# Side-chain swaps in a minibinder against an isochorismatase-like protein

The target is a bacterial isochorismatase-like domain-containing protein.

Target sequence: MITAIDAKTALVLIDLQKGIVSLPTAHLTSQIVEKSAQLVAAFRSKNLPVIIVNVNPLGAKWTQARVEQSTAPKGEEAIAQAKAAMEQSGFFDIVPEIANITTPDDIFITKNTWNAFYNTVLHDSLQRFGITNIVLAGIATSIGVEGTARAASEHGYNITFAQDAMTDMHLSAHENSVKTIFPRIGEVDDTAAIISMLTQ

Starting binder sequence: DETEQDKKNRKISLKKFKKFKEDMFKQLKQSYLKKLAESSDGEDRERLLKQYLLRAKLFKQFFDWIYSYYTGGETESDFD

Co-folded model of the target and the binder:
Amino acid sequence: MITAIDAKTALVLIDLQKGIVSLPTAHLTSQIVEKSAQLVAAFRSKNLPVIIVNVNPLGAKWTQARVEQSTAPKGEEAIAQAKAAMEQSGFFDIVPEIANITTPDDIFITKNTWNAFYNTVLHDSLQRFGITNIVLAGIATSIGVEGTARAASEHGYNITFAQDAMTDMHLSAHENSVKTIFPRIGEVDDTAAIISMLTQ
Amino acid sequence: DETEQDKKNRKISLKKFKKFKEDMFKQLKQSYLKKLAESSDGEDRERLLKQYLLRAKLFKQFFDWIYSYYTGGETESDFD
Repeated sequence: MITAIDAKTALVLIDLQKGIVSLPTAHLTSQIVEKSAQLVAAFRSKNLPVIIVNVNPLGAKWTQARVEQSTAPKGEEAIAQAKAAMEQSGFFDIVPEIANITTPDDIFITKNTWNAFYNTVLHDSLQRFGITNIVLAGIATSIGVEGTARAASEHGYNITFAQDAMTDMHLSAHENSVKTIFPRIGEVDDTAAIISMLTQ
Repeated sequence: DETEQDKKNRKISLKKFKKFKEDMFKQLKQSYLKKLAESSDGEDRERLLKQYLLRAKLFKQFFDWIYSYYTGGETESDFD
């Protein structure tokens, strides 16, 4: 349950892109996208920053490490051609429901890992706006959302989690993040409560 | 614990995923067919086919990896 949102707060939407939204999720992604669009509108109405993150899941060398469940393309040329094919197919494209309500002043970040801070301008961008609090939403709860949240906690940000604007491929993974991890590094509530707090 | 609504939502998501993949593959094929129609040289047409097949292979490989990666080791064939 949220108790406060700092006046200097920013919205960070994780990976609401065509390739990720299409994955088999525990919750309807139409609901996740709708709640995220409500957050964008609320942040816009208060002239607060909106950060839109997408991912290239083959963009970083650590994804080439030995893992049990990998059939990923290996090597620089194979990765570059896979990225080109993904670009041609629209894999990276932010879904229309979000893209159509963005502005050129919004911050667009491509991450290559589970962590939107790693080797990106995210921290510097937040600092330029004097941000002390982030509101976090997107897909997947236990992967890109939690990875980003843990990094935000290490930077000292207050973190507000919009739990109904998140989903994962497994409900148990989502619930572990929301019920076990997020309350230890921030505050969790529904989108409606967060918007109510912002518009007080 | 998984509710009846959770089971229904998962089924909807799986059908959406299959449709998304089919649509993306169709877009790739349509792009190839357009380039092929603009070509007048047999060797250029063979090059275009090889490029298309390579991109289709890499797209399928990456898409299979993304599915397995985010589902924790599942394969799409588990639901066929």

Every structure and every effect on binding described here comes from computation, not experiment.

## Round 1: W65F and I66M

Could W65F and I66M, in the binder's second helix, boost its predicted affinity? No, the pair is expected to reduce it.

Binder W65 lies against target P57, L58, T71 and A72. The smaller phenylalanine keeps only the last two, though its backbone gains a hydrogen bond to T71. Next door, methionine keeps target P57 and F91 but loses L23. Thinner nonpolar coverage may explain the decline, and either swap could be responsible. The starting design remains the baseline.

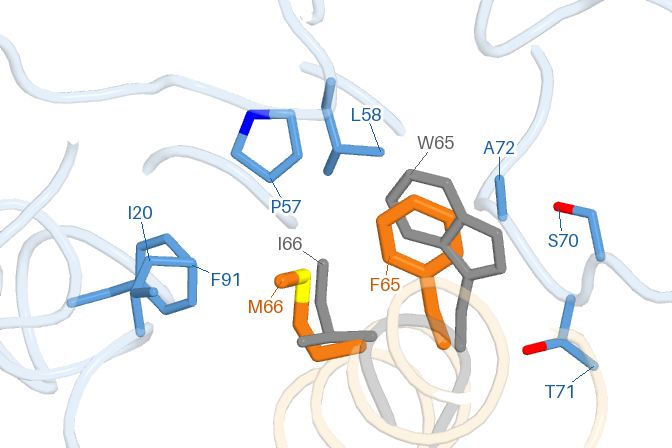
W65F and I66M near target P57, L58, T71 and F91, with old side chains gray, new ones orange and target residues blue. Here and below, any dashes link polar atoms that lie close in one sampled model; the text follows the consensus of the predictions, so the two can differ.

## Round 2: F59M

Is F59M bad news for modelled binding? No, good news: predicted binding rises.

In the second helix, phenylalanine rests on target S89, whereas methionine meets A85 and M86. Binder F63 also gains contact with target M86. A flexible, nonpolar chain plausibly fits this greasy part of the target helix better than a rigid ring does. F59M joins the baseline.

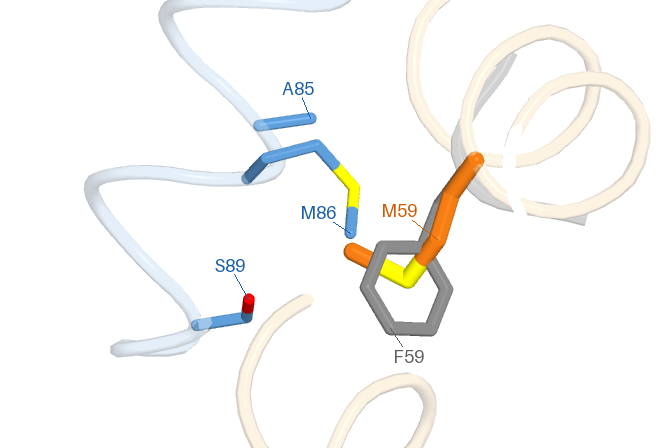
F59M beside target A85, M86 and S89.

## Round 3: L14Y and R55F

What are L14Y and R55F predicted to do to binding? They are expected to diminish it.

In the first helix, tyrosine touches target P24, as leucine does. In the second, phenylalanine preserves arginine's packing against target Q81 and A85 but cannot make its hydrogen bond to Q81. Binder Q61 also loses a hydrogen bond to target T71, and binder L58 and F62 lose some packing. These losses suggest trouble along the second helix, although neither swap is tested alone. Both are dropped.

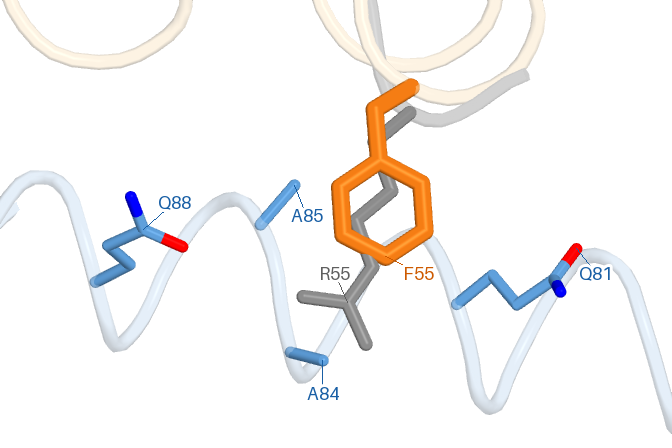
R55F beside target Q81, A84, A85 and Q88.

## Round 4: Y70F

Could Y70F strengthen the binder's modelled grip? No, predicted binding stays about level.

This second-helix ring sits among target I20, L23, A140, I143 and M169. Removing its hydroxyl costs only the A140 contact, so the ring itself appears to do most of the work in this hydrophobic pocket. The baseline keeps Y70.

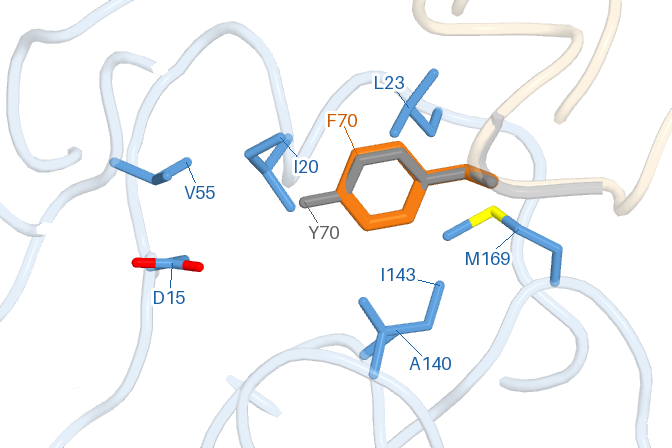
Y70F among target I20, L23, A140, I143 and M169.

## Round 5: L58A

Does the binder swap L58A spell trouble for predicted binding? Yes, computed binding suffers.

From the second helix, leucine spans target A78, Q81 and A82, while alanine no longer reaches A78. Elsewhere, binder W65 gains packing, and a hydrogen bond to target Q88 passes from binder S31 to R55. Those adjustments apparently cannot make up for the missing nonpolar bulk. Leucine stays.

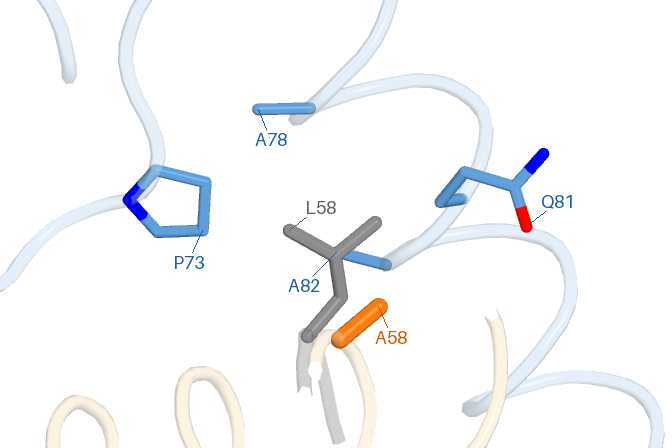
Binder L58A facing target P73, A78, Q81 and A82.

## Round 6: F63Y

What is F63Y expected to do to binding? The prediction is that it weakens it.

Either ring at this second-helix position touches target M86 and F91, so the contacts do not explain the result. One possibility is that the added hydroxyl gives up water without finding a partner among these nonpolar neighbors. The baseline keeps F63.

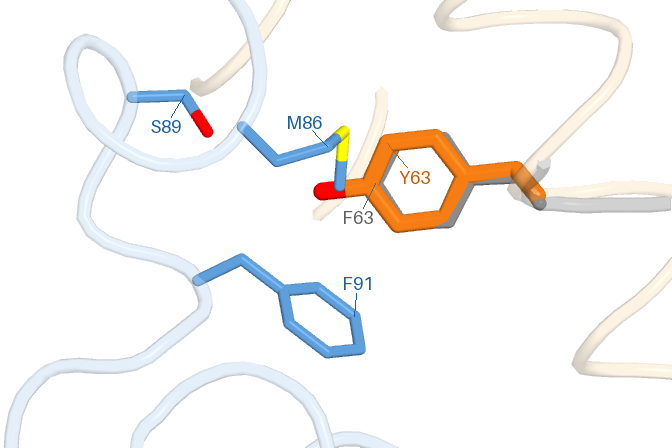
F63Y near target M86, S89 and F91.

## Round 7: S68N

Could S68N raise the predicted affinity? No, it is expected to hold roughly steady.

Serine, in the second helix, only grazes target Q69. The longer asparagine settles against Q69 and S70, while binder I66 and E74 pick up target F91 and H170, respectively. Extra contact evidently need not bring a benefit, perhaps because these polar groups are equally well served by water. S68 stays.

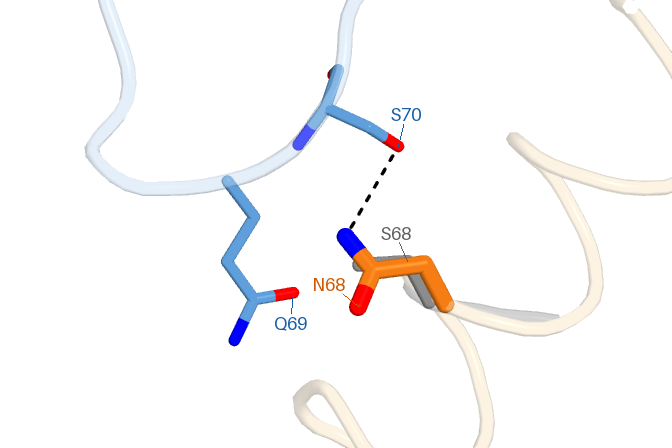
S68N beside target Q69 and S70.

## Round 8: F17Q

Is F17Q bad news for computed binding? No, the news is neutral, with little predicted change.

The first-helix phenylalanine covers target S22, L23 and P24, whereas glutamine reaches only S22. Binder I66 meanwhile gains target F91. Either that gain compensates, or the ring contributes less than its footprint suggests. The swap is not kept.

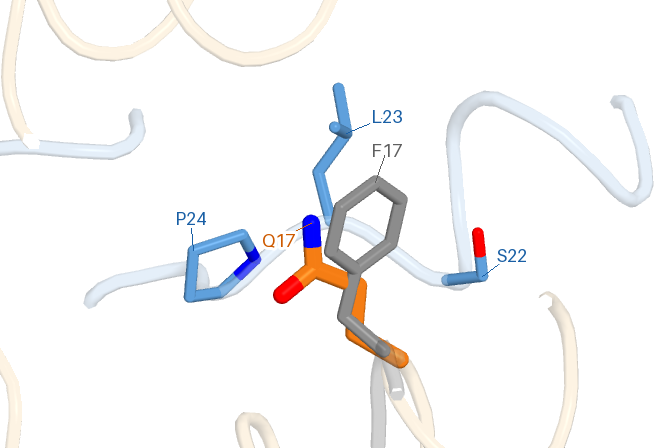
F17Q along target S22, L23 and P24.

## Round 9: D1G and L14F

What should D1G and L14F do to modelled binding? They are predicted to enhance it.

At the binder's N-terminal tip, aspartate has no lasting target contact, and glycine just brushes target L171. In the first helix, phenylalanine takes over leucine's contact with target P24. Aromatic rings often stack well on proline, but tyrosine here was part of an unfavorable pair in round 3, and removing the terminal aspartate's charge could also matter. The credit cannot be divided, and both swaps enter the baseline.

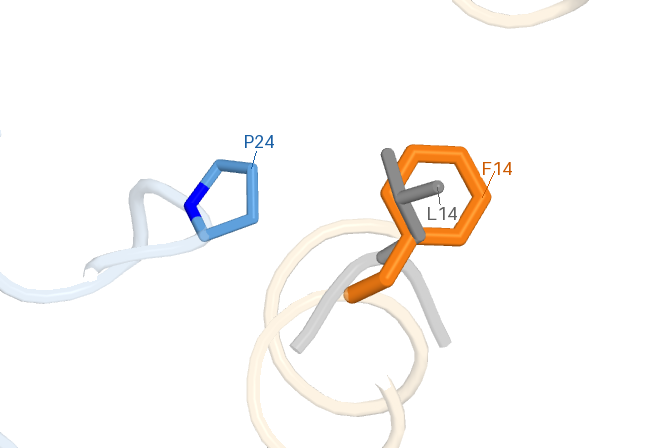
L14F against target P24.

## Round 10: F17Y

Could F17Y boost the computed affinity? No, predicted binding remains much the same.

Tyrosine covers the same stretch of target as phenylalanine, S22 through P24. Together with the glutamine result, this suggests that binder position 17 tolerates polar groups without profiting from them. F17 stays.

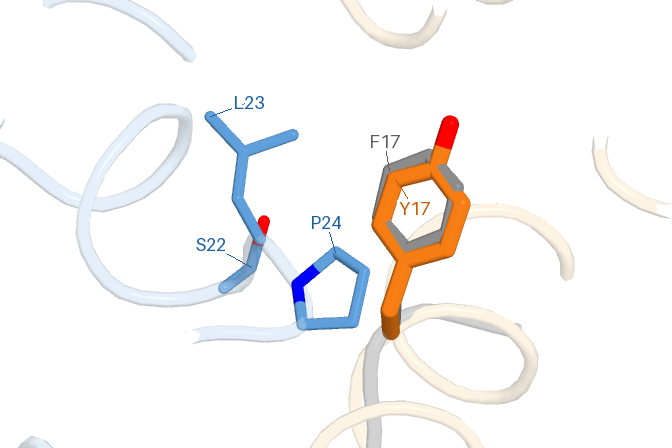
F17Y along target S22, L23 and P24.

## Round 11: I12R

Is I12R a setback for predicted binding? No, it is computed to be about neutral.

Neither isoleucine nor arginine holds a consistent target contact from this first-helix position. With no partner to gain or lose, even a switch from greasy to charged seems to matter little. The baseline keeps I12.

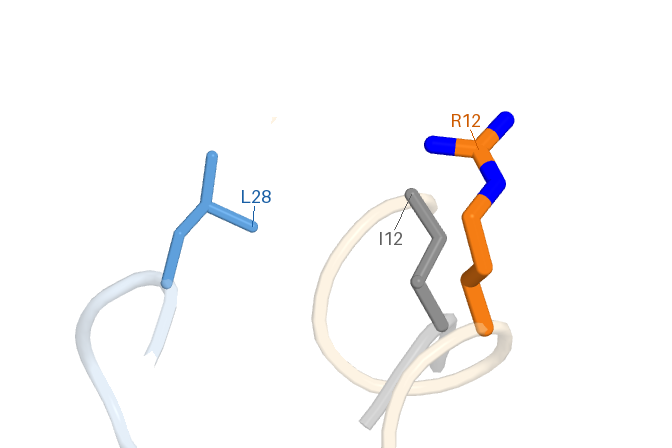
I12R with target L28.

## Round 12: D6S

What is D6S predicted to do to binding? It is expected to strengthen it.

Early in the first helix, aspartate only skims target L171, while serine nestles against both A26 and L171. Binder E2 now meets target H170 and L171 and hydrogen-bonds to the L171 backbone. In exchange, binder K16 loses its hydrogen bond to target T29, and binder F17 leaves target P24. A small, uncharged residue may let the binder's N-terminal end lie closer to this nonpolar patch. D6S is carried forward.

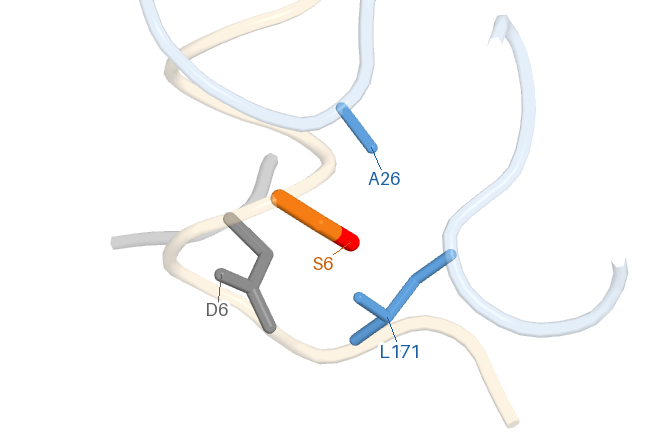
D6S beside target A26 and L171.

## Round 13: M24A

Could M24A tighten the modelled interaction? Yes, it is predicted to boost binding.

Alanine keeps methionine's contact with target S89, and new hydrogen bonds appear along the first helix: binder S13 to target T25, binder F17 to target S22 through both backbones, and the binder Q27 backbone to target Q88. Trimming a bulky side chain may let the whole helix seat more closely. M24A joins the baseline.

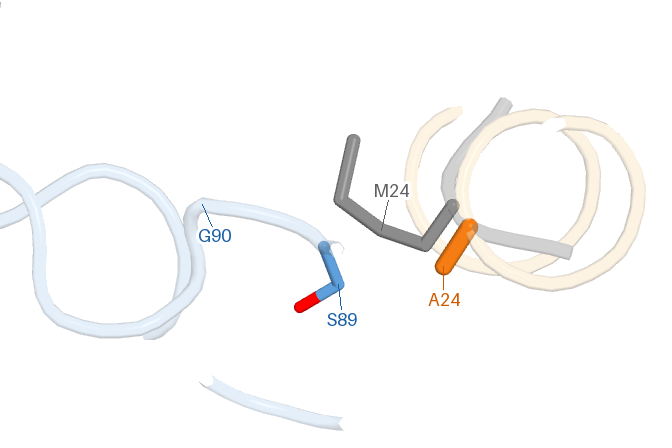
M24A opposite target S89 and G90.

## Round 14: I12E and L58G

Are the binder swaps I12E and L58G bad news for modelled binding? Yes, predicted binding falls.

In the current baseline, binder I12 touches target L28, a contact that glutamate gives up. Glycine at position 58 abandons target A78 and A82 and scarcely reaches Q81, and it may also loosen the second helix. Some packing is gained elsewhere, but binder Q27 and S31 lose their hydrogen bonds to target Q88. The earlier L58A result makes glycine a likely culprit, without clearing I12E. Neither is kept.

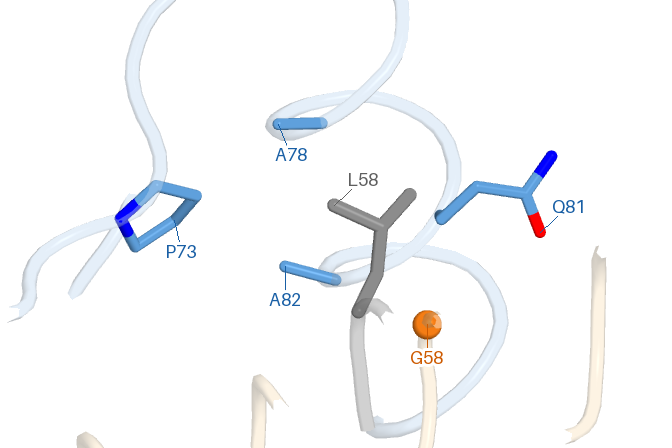
Binder L58G facing target P73, A78, Q81 and A82.

## Round 15: Q61W

What is Q61W expected to do to binding? Next to nothing, according to the prediction.

Glutamine, in the second helix, hydrogen-bonds to the target backbone at T71 and A72 and leans on P73. Tryptophan keeps the T71 bond and the P73 contact but trades the A72 bond for packing. Binder S68 gains a hydrogen bond to target S70, while binder T3 loses target L171. The exchanges seem to cancel, and Q61 stays.

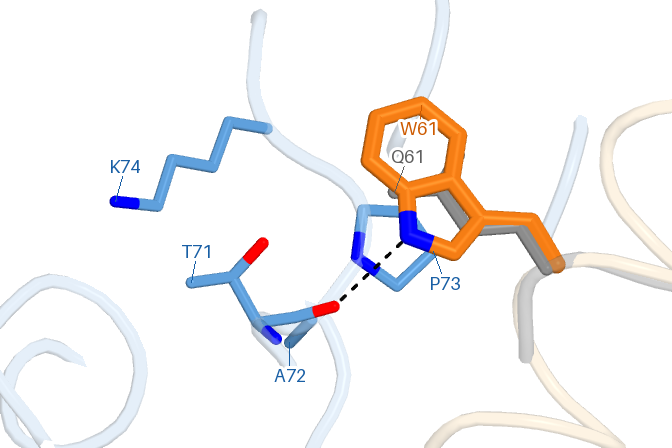
Q61W along target T71, A72, P73 and K74.

## Round 16: F63P and Y69E

Could F63P and Y69E improve the predicted affinity? No, together they are expected to lower it.

Proline keeps target M86 but loses F91, and it lacks the backbone amide hydrogen that would help hold the second helix together. Binder Y69 rests against target W62 and I143, whereas glutamate makes only glancing contact with them and W114. Helix distortion and a charge beside hydrophobic residues are both plausible costs, which this pairing cannot separate. Both swaps are dropped.

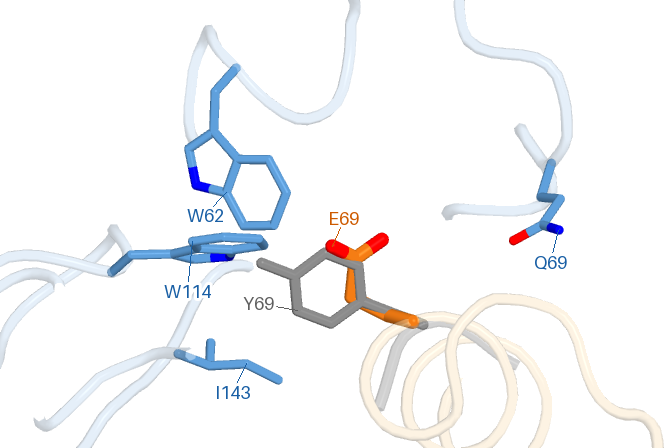
Binder Y69E near target W62, Q69, W114 and I143.

## Round 17: T3D

Does T3D mean trouble for computed binding? No, the prediction hardly moves.

Threonine in the binder's N-terminal loop lies against target L171, and aspartate barely reaches it. This contact seems dispensable, possibly because binder E2 and S6 also cover that leucine. T3 stays.

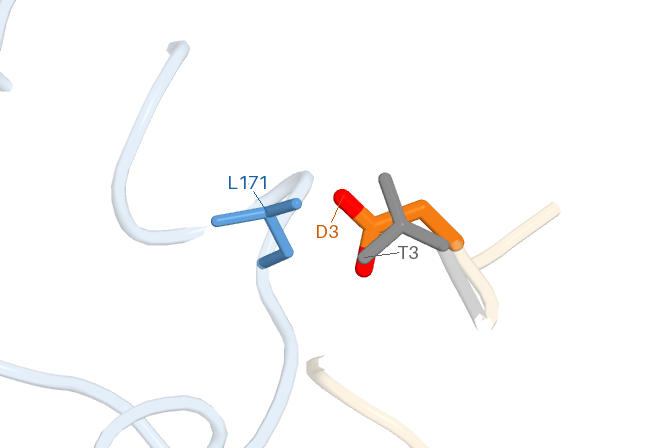
T3D beside target L171.

## The resulting design

The best design is the baseline set in round 13, carrying D1G, D6S, L14F, M24A and F59M. It is predicted to bind far better than the start, and its interface is modelled with confidence.

Final binder sequence: GETEQSKKNRKISFKKFKKFKEDAFKQLKQSYLKKLAESSDGEDRERLLKQYLLRAKLMKQFFDWIYSYYTGGETESDFD

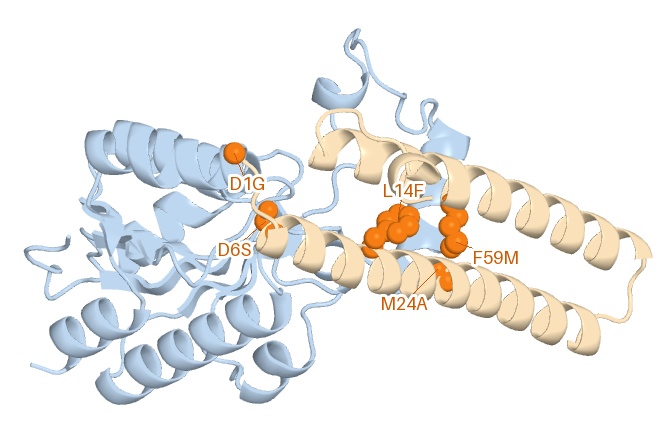
The final complex, with the target pale blue, the binder pale orange and side chains that differ from the start as orange spheres.

## What this target wants from a binder

The predictions favor a largely hydrophobic face on the binder's second helix. Position 58 benefits from leucine's reach toward target A78, position 59 from methionine against target A85 and M86, and position 63 from a ring without a hydroxyl beside target M86 and F91. Either tyrosine or phenylalanine suits the pocket around binder position 70. Binder R55, W65, I66 and Y69 look worth keeping, though the evidence comes from paired swaps. Binder F20 and F62 pack broadly but are never varied.

On the binder's first helix, the predictions favor small side chains at two spots: serine at 6, facing target A26 and L171, and alanine at 24, facing target S89. Phenylalanine at 14, against target P24, is favored in combination with glycine at binder position 1. Binder positions 3, 17, 61 and 68 accept the alternatives tried without clear benefit, as does position 12 with arginine.

The changes to avoid are shrinking binder position 58, adding a hydroxyl at 63 and, less certainly, putting proline in the second helix or a negative charge at 69.